The starting design was a 67-residue helical minibinder, modeled with its first and third helices against the OBG-type G domain of GTPase Obg 1 from Anaplasma marginale. All structures here were computed, so every effect on binding is a prediction rather than a measurement.

Target sequence: SDVGIIGMPNAGKSSLLSRCTASKTKVSDYPFTTLEPHLGVAYANGCELVLADIPGLIENASSGAGLGHKFLKHIERCVILLHLVDCSLPDIVSAYELVRQELKLHSQELTGKQEVVILNKCDLLSEGEVREKQKLLESSTKKEVITLSMGDELDSLIVFLHAQVKKAVV

Starting binder sequence: QEEEREMELRYFTLLIKMLKLLGVISREEAKRLLERVTEAYENGEEIMSEEPLRDLLRRYRAFRAAQ

Predicted structure:
């Protein structure tokens, strides 16, 4: 996989994957158990990108799989991480940090993997509220945070991610 | 043994914190659960028995279904 989509449950991982592939004709369905990621192929402006919805600790525990090593294996195969944070959560910094703690629990090496941070579901808040939360998360993470709303055109995000993947491989 | 138990504590601690953040369990319940798992770890006891874990996950699944 080129991009691993990570985040708290309900961060919108599956929805984003579906949206990235819905208006293009290249969708790849794997036979899944709850232990395997959902994969999709996104296509925009001549760029082809393989994305994986990476199940986290709670998803894996809920499926009866137990606490496990599956999270680690799926993430190791990704070139970059796309970390979704639900803008509507009361404590978005904690939401981000808990996912980072999960990565660290599996491997210190994974914490160094390239990460693109998305503040998702921004359509649920006013523009001012979104900007405040964006600044808060950027300050806490020391990373540029991209905002995303339902209905946003995703071609530019796909092209951007493709470029990031291409740079990481070189 | 000691490394395995420490890892188990870390996993359950993270699970509880995530459930609190999502609103599946209250701040007070999360506090009690965190204290209990830490104490169990320190005393060499089972950190999280199967029945409490199954109850937490059932509540998470109910929370998800209501979304």
């Amino acid at each position: 996989s080129d991009v691993g989509i990570i985040g708290m449950p309900n961060a919108g991982k599956s929805s984003l994957l579906s949206r990235c592939t819905a208006s293009k004709t290249k969708v790849s369905d794997y036979p899944f158990t709850t232990l395997e990621p959902h994969l999709g192929v996104a296509y925009a402006n001549g760029c082809e990108l393989v994305l994986a919805d990476i199940p986290g600790l709670i998803e894996n525990a809920s499926s009866g799989a137990g606490l496990g090593h599956k999270f680690l294996k799926h993430i190791e195969r990704c070139v970059i991480l796309l970390h979704l944070v639900d803008c509507s959560l009361p404590d978005i910094v904690s939401a981000y940090e808990l996912v980072r703690q999960e990565l660290k629990l599996h491997s210190q090496e994974l914490t160094g993997k390239q990460e693109v941070v998305i503040l998702n579901k921004c359509d649920l808040l006013s523009e001012g509220e979104v900007r405040e939360k964006q600044k808060l998360l950027e300050s806490s993470t020391k990373k540029e945070v991209i905002t995303l709303s339902m209905g946003d055109e995703l071609d530019s995000l796909i092209v951007f991610l493709h470029a990031q993947v291409k740079k990481a491989v070189v | 043994q000691e490394e395995e138990r420490e890892m188990e504590l870390r996993y359950f601690t993270l699970l509880i914190k995530m459930l609190k953040l999502l609103g599946v369990i209250s701040r007070e319940e999360a506090k009690r659960l965190l204290e209990r798992v830490t104490e169990a770890y320190e005393n060499g006891e089972e950190i999280m028995s199967e029945e409490p874990l199954r109850d937490l996950l059932r509540r998470y699944r109910a929370f998800r279904a209501a979304q």

Helix 1 of the binder laid Y11, L14, L15, M18 and L19 across a largely nonpolar target surface that included L57, I58, L67 and L98. Toward one end, binder M7 and R10 met target L105; toward the other, binder L21 and L22 converged on target M8. From helix 3, Y60 rested against target P9, I58 and S62, while R64 hydrogen-bonded to target N10. This design was the first baseline, the running best on which edits to the binder were made and against which they were judged.

The L14F/L19F design was predicted to be severely damaging. Binder L14 had fitted among target L57, L98, Q101 and E102, and L19 had leaned on target I58. With phenylalanine at both sites, no reliable bound arrangement emerged. The rings may have been too bulky, though neither edit was tested alone.

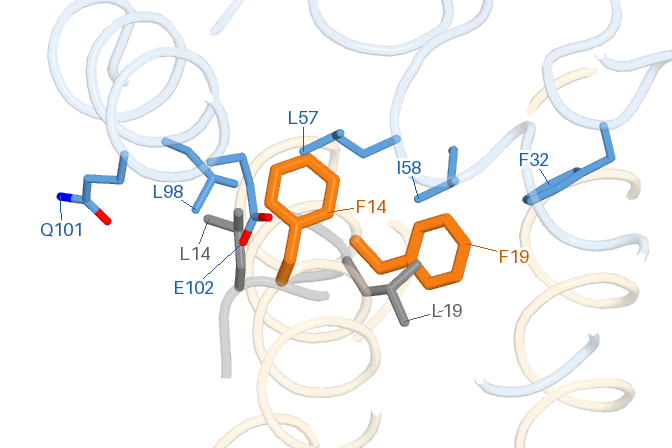
L14F/L19F near target L57, I58, L98, Q101 and E102, with old side chains in gray, new ones in orange and target residues in blue. Each close-up shows one of several predicted models, with close polar atoms joined by dashes; only those that persist from model to model count as bonds in the text.

L19Y was predicted to be damaging. The tyrosine met target I58 just as the leucine had, so the contacts did not explain the loss. A large ring with a polar tip may suit that aliphatic neighbor less well.

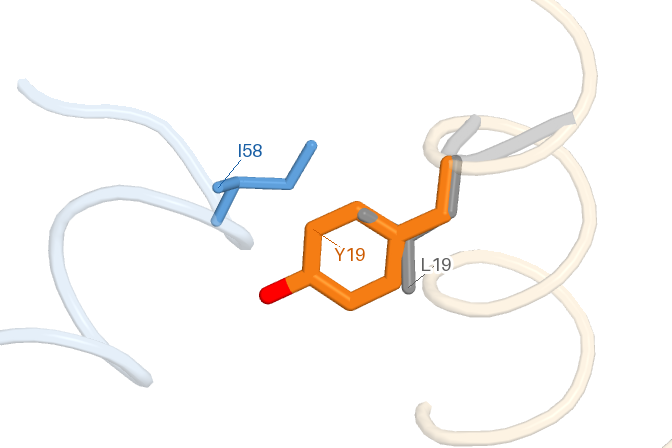
L19Y beside target I58.

For L14P, the predicted effect was highly damaging. The leucine had bridged target L57 and the helix bearing L98, Q101 and E102, whereas the proline design could not be placed with confidence. Proline lacks a backbone amide hydrogen, so it probably distorted helix 1 besides removing nonpolar surface.

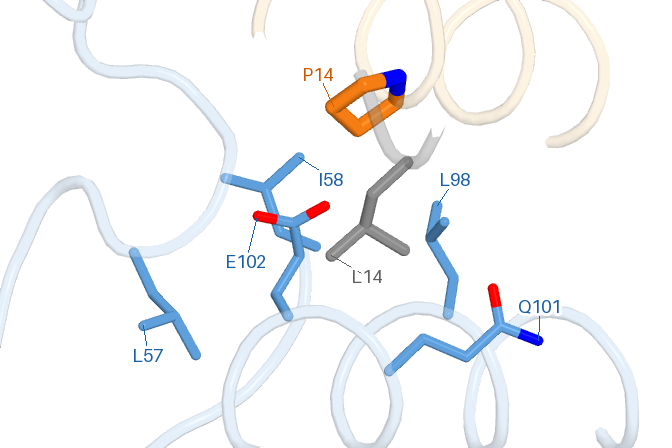
L14P among target L57, L98, Q101 and E102.

In helix 3, F63S was predicted to be tolerated, with little change either way. The phenylalanine had only grazed target N10, and the serine made no lasting contact, suggesting there had been little to lose. The baseline was kept.

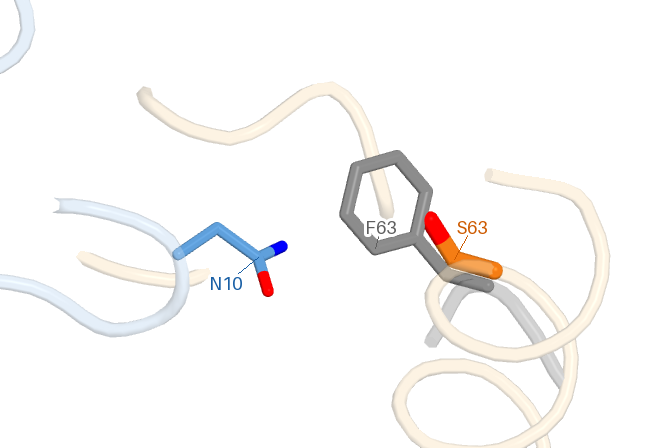
F63S near target N10.

Together, K17V/R61Q were predicted to be strongly damaging. Binder K17 had lain against target L98, and R61 had brushed target S62; afterward, the binding mode was uncertain. Valine is shorter than lysine and less favorable in helices, a plausible cause that could not be separated from the effect of R61Q.

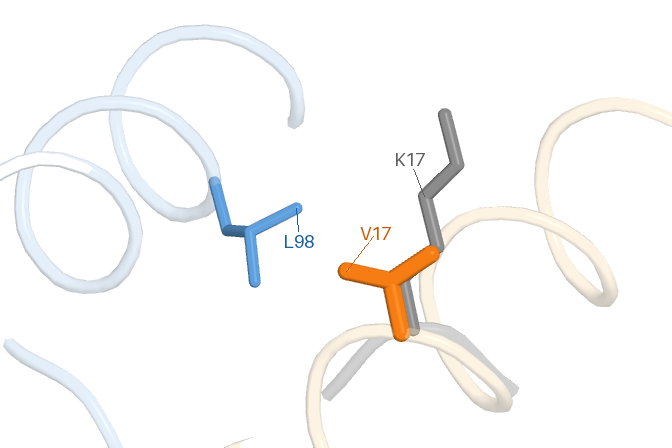
K17V beside target L98, with the variant laid onto the earlier design's pose.

F63W was predicted to be advantageous. Where phenylalanine had scarcely reached target N10, tryptophan settled against it, probably because the larger indole could span the gap and offer a broad face to this loop residue. The design became the baseline, and W63 was carried forward.

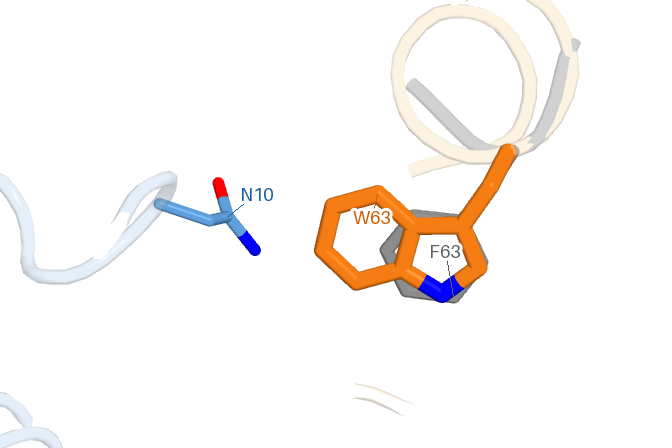
F63W near target N10.

The paired edit M18I/L21I was predicted to be severely damaging. In the baseline, binder M18 reached among target M8, I58, L98 and E102, while L21 covered target M8, S94, A95 and L98. The edited binder had no dependable placement. Both sites stayed hydrophobic, which suggested a problem of shape at one or both, since isoleucine branches close to the backbone.

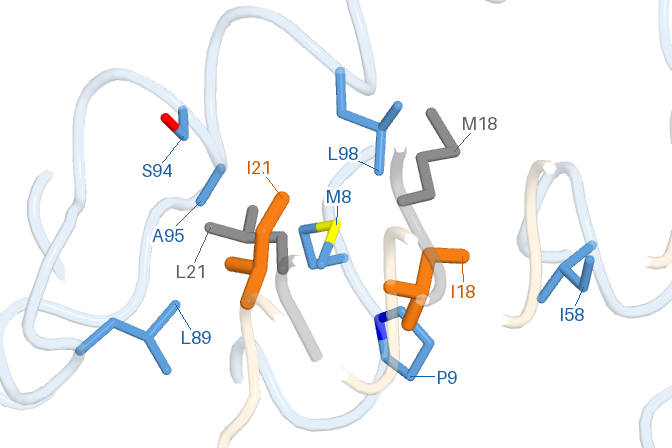
M18I/L21I among target M8, I58, S94, A95 and L98.

L22A was predicted to be very damaging. The leucine had covered target M8 and P9, and with alanine no convincing complex formed in the model. A lone methyl group was probably too short to shield that nonpolar stretch of loop.

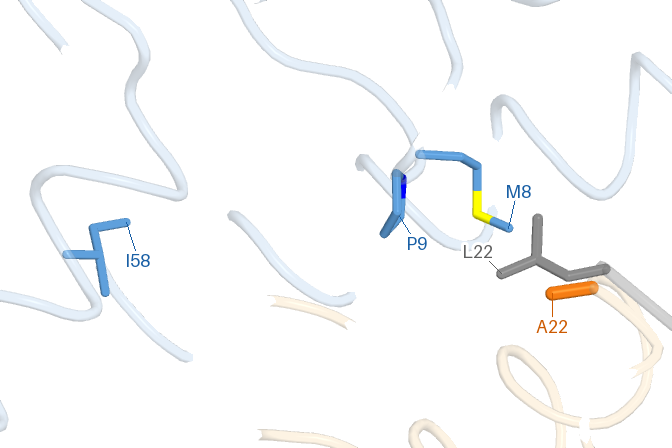
L22A beside target M8 and P9.

The M7R/Q67N edits were predicted to be tolerated, leaving the design about level with the baseline. Binder R7 kept methionine's contact with target L105 and added a hydrogen bond to its backbone. However, binder N67 only skimmed target N10, where the longer Q67 had rested, and binder L14 lost target L98. Gains and losses may have canceled, and neither edit was kept.

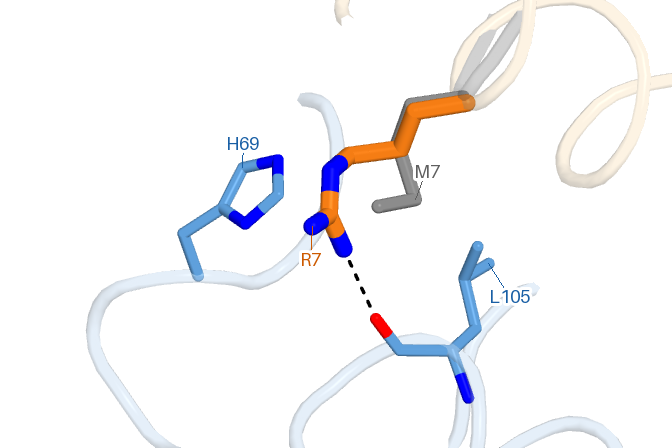
M7R near target H69 and L105.

With L22Y, the prediction was strongly damaging. Leucine's fit against target M8 and P9 gave way to an unresolved binding mode. Since alanine had also fared badly, the site appeared to need a particular size and shape, which extra bulk did not supply.

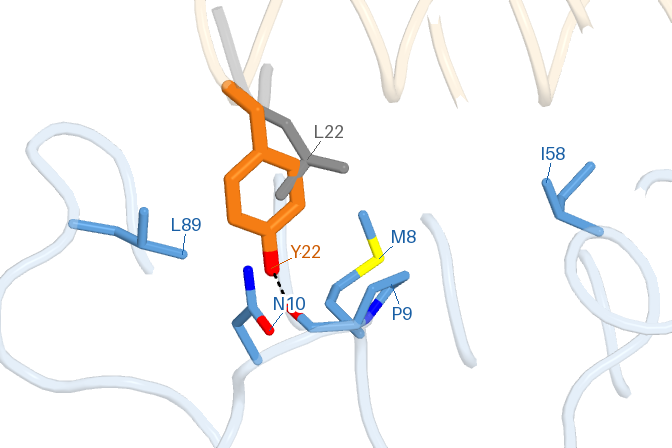
L22Y near target M8, P9 and N10.

L22R/Y60Q was predicted to be highly damaging. Binder L22 and Y60 had both bordered target P9, with L22 also meeting target M8 and Y60 meeting target I58 and S62. The new design could not be positioned reliably. Charged or polar replacements plausibly suited this mostly nonpolar patch poorly, though their separate shares were unknown.

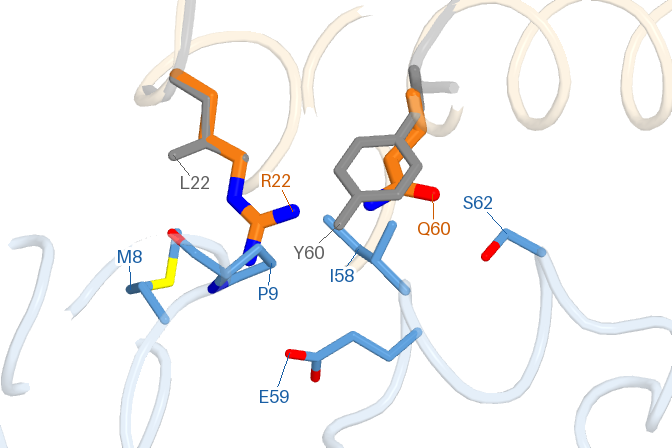
L22R/Y60Q near target M8, P9, I58 and S62, with the variant laid onto the earlier design's pose.

L15I was predicted to be tolerated and essentially neutral. The leucine had touched target I58, while the isoleucine touched neighboring L57 instead. Trading one aliphatic partner for another apparently made little difference, and the baseline retained L15.

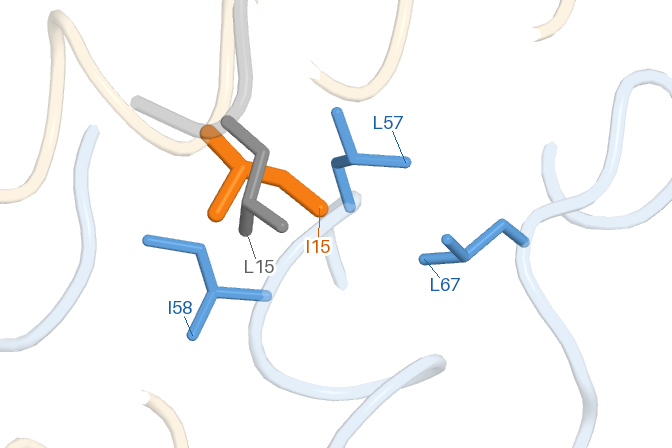
L15I beside target L57, I58 and L67.

The single edit Y60H was predicted to be severely damaging. Histidine held none of tyrosine's contacts with target P9, I58 and S62. Helix 1 was affected too, as binder L19 lost target I58 and binder L21 lost target M8. The smaller, more polar ring seemed unable to fill a space that helped seat both helices.

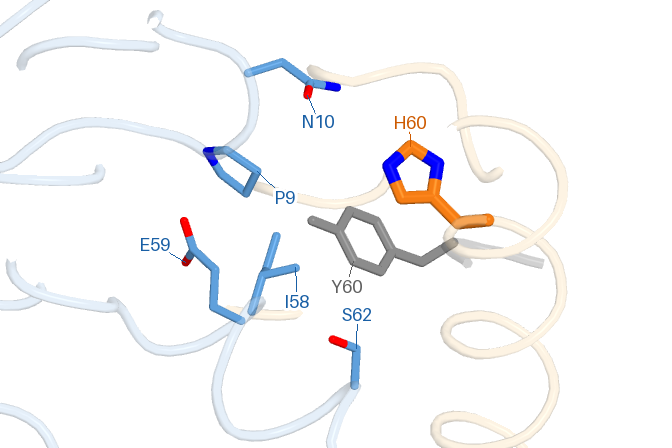
Y60H near target P9, I58 and S62.

For M18W/Q67Y, the predicted outcome was very damaging. Binder M18 had nestled among target M8, I58, L98 and E102, and Q67 had met target N10, but no trustworthy arrangement remained. A rigid indole may have crowded the space occupied by flexible methionine, although Q67Y could also have contributed.

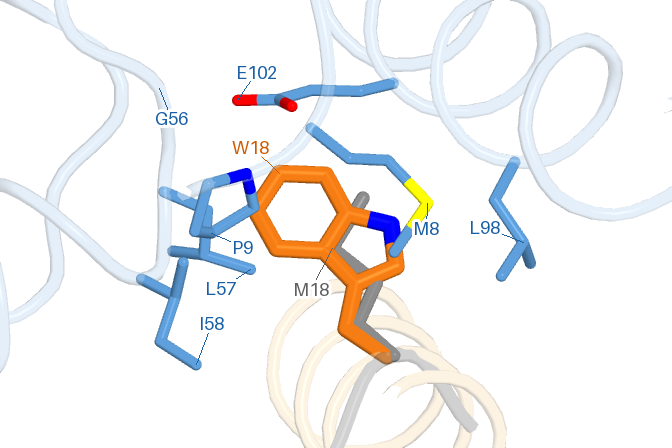
M18W among target M8, I58, L98 and E102.

L22E was predicted to be strongly damaging. Glutamate still reached target M8 but gave up P9, and binder L14 lost target L98. Holding a carboxylate against nonpolar groups probably cost it favorable interactions with water. Like the earlier replacements, it pointed to a need for a medium-sized hydrophobic side chain here.

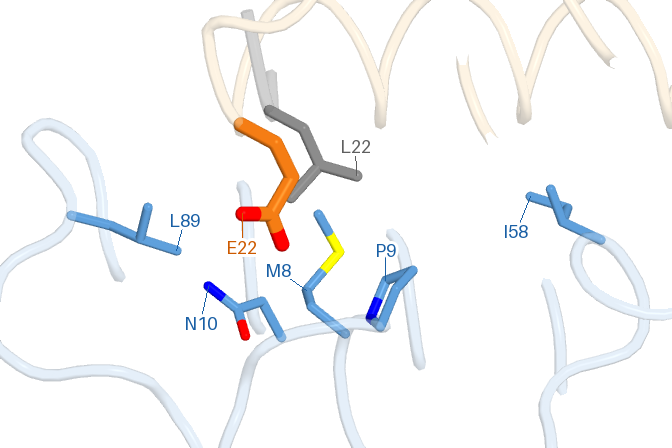
L22E near target M8, P9 and N10.

M18V, made alone, was predicted to be highly damaging. Valine kept target M8 and picked up P9, but no longer reached I58, L98 or E102, and binder M7 lost target L105. Methionine's long, unbranched chain appeared to link the two sides of this site, a reading also consistent with the isoleucine and tryptophan designs.

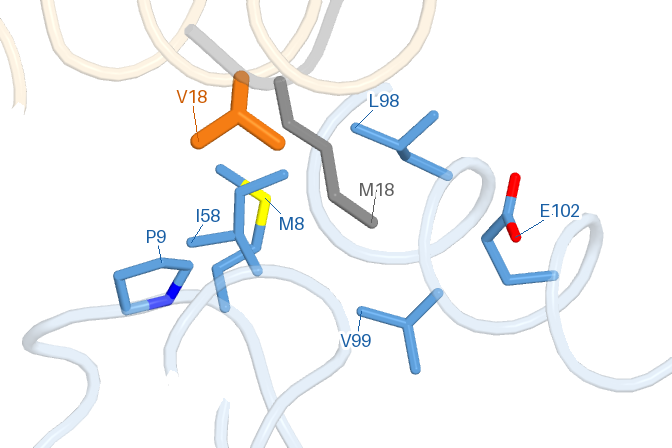
M18V among target M8, P9, I58, L98 and E102.

The combination M7Y/L21V was predicted to be advantageous. Binder Y7 lay against target L105 as methionine had, while V21 kept target M8, A95 and L98 but let go of S94. The ring may have covered L105 more fully, or the compact valine may have fitted more easily, but the contacts did not show which mattered. Both edits joined W63 in the new baseline.

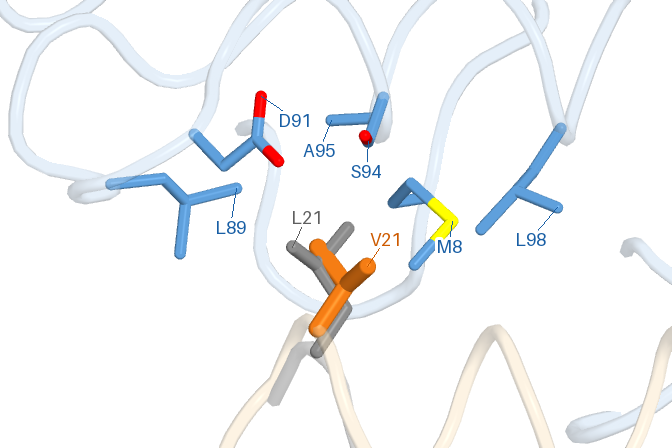
L21V near target M8, S94, A95 and L98.

L15D/R61Y was predicted to be severely damaging. Binder L15 had pressed against target L57 and I58 in this baseline, whereas aspartate only skirted them and A61. Binder Y61 turned arginine's glancing contact with target S62 into packing and a hydrogen bond, and binder Y11 gained hydrogen bonds to the backbone of target L57 and A61. Yet binder M18, L57 and Y60 lost target I58, A61 and S62, respectively. A charge beside nonpolar residues may have outweighed the new bonds, though neither edit was isolated.

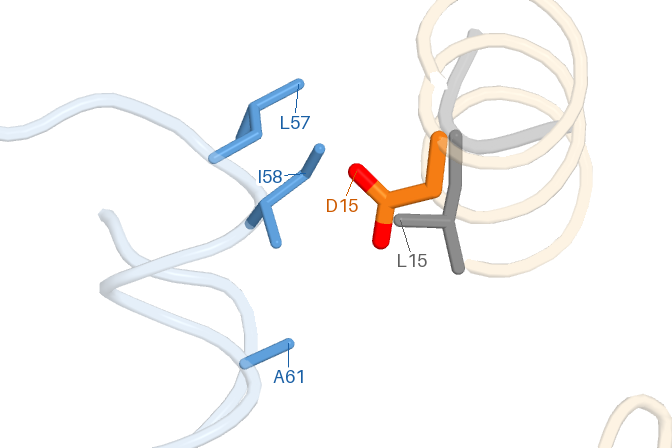
L15D beside target L57, I58 and A61.

The best design overall was M7Y/L21V/F63W, which had a confidently modeled interface and was predicted to bind better than the start.

Final binder sequence: QEEEREYELRYFTLLIKMLKVLGVISREEAKRLLERVTEAYENGEEIMSEEPLRDLLRRYRAWRAAQ

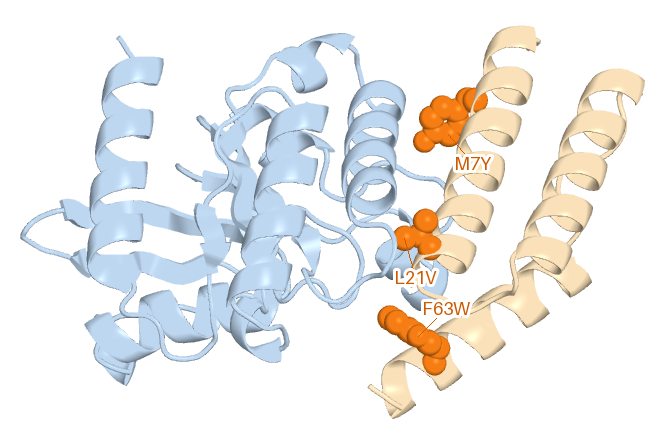
The whole final complex, with the target in pale blue, the binder in pale orange and the side chains changed by M7Y/L21V/F63W as orange spheres.

For this target, the predictions favored a closely fitted hydrophobic face on helix 1: leucine at binder position 14 between target L57 and the helix bearing E102, flexible methionine at 18 among target M8, I58 and L98, and leucine at 22 over target M8 and P9. On helix 3, they favored tyrosine at 60 against target P9, I58 and S62, and tryptophan at 63 against target N10. Binder position 15 accepted leucine or isoleucine, position 19 preferred leucine to tyrosine, and Y7 and V21 were favored as a pair. The predictions argued against proline within helix 1, charge against the nonpolar patch, and shrinking or enlarging the central side chains at 14, 18 and 22. Added hydrogen bonds brought no predicted gain in designs that also gave up packing.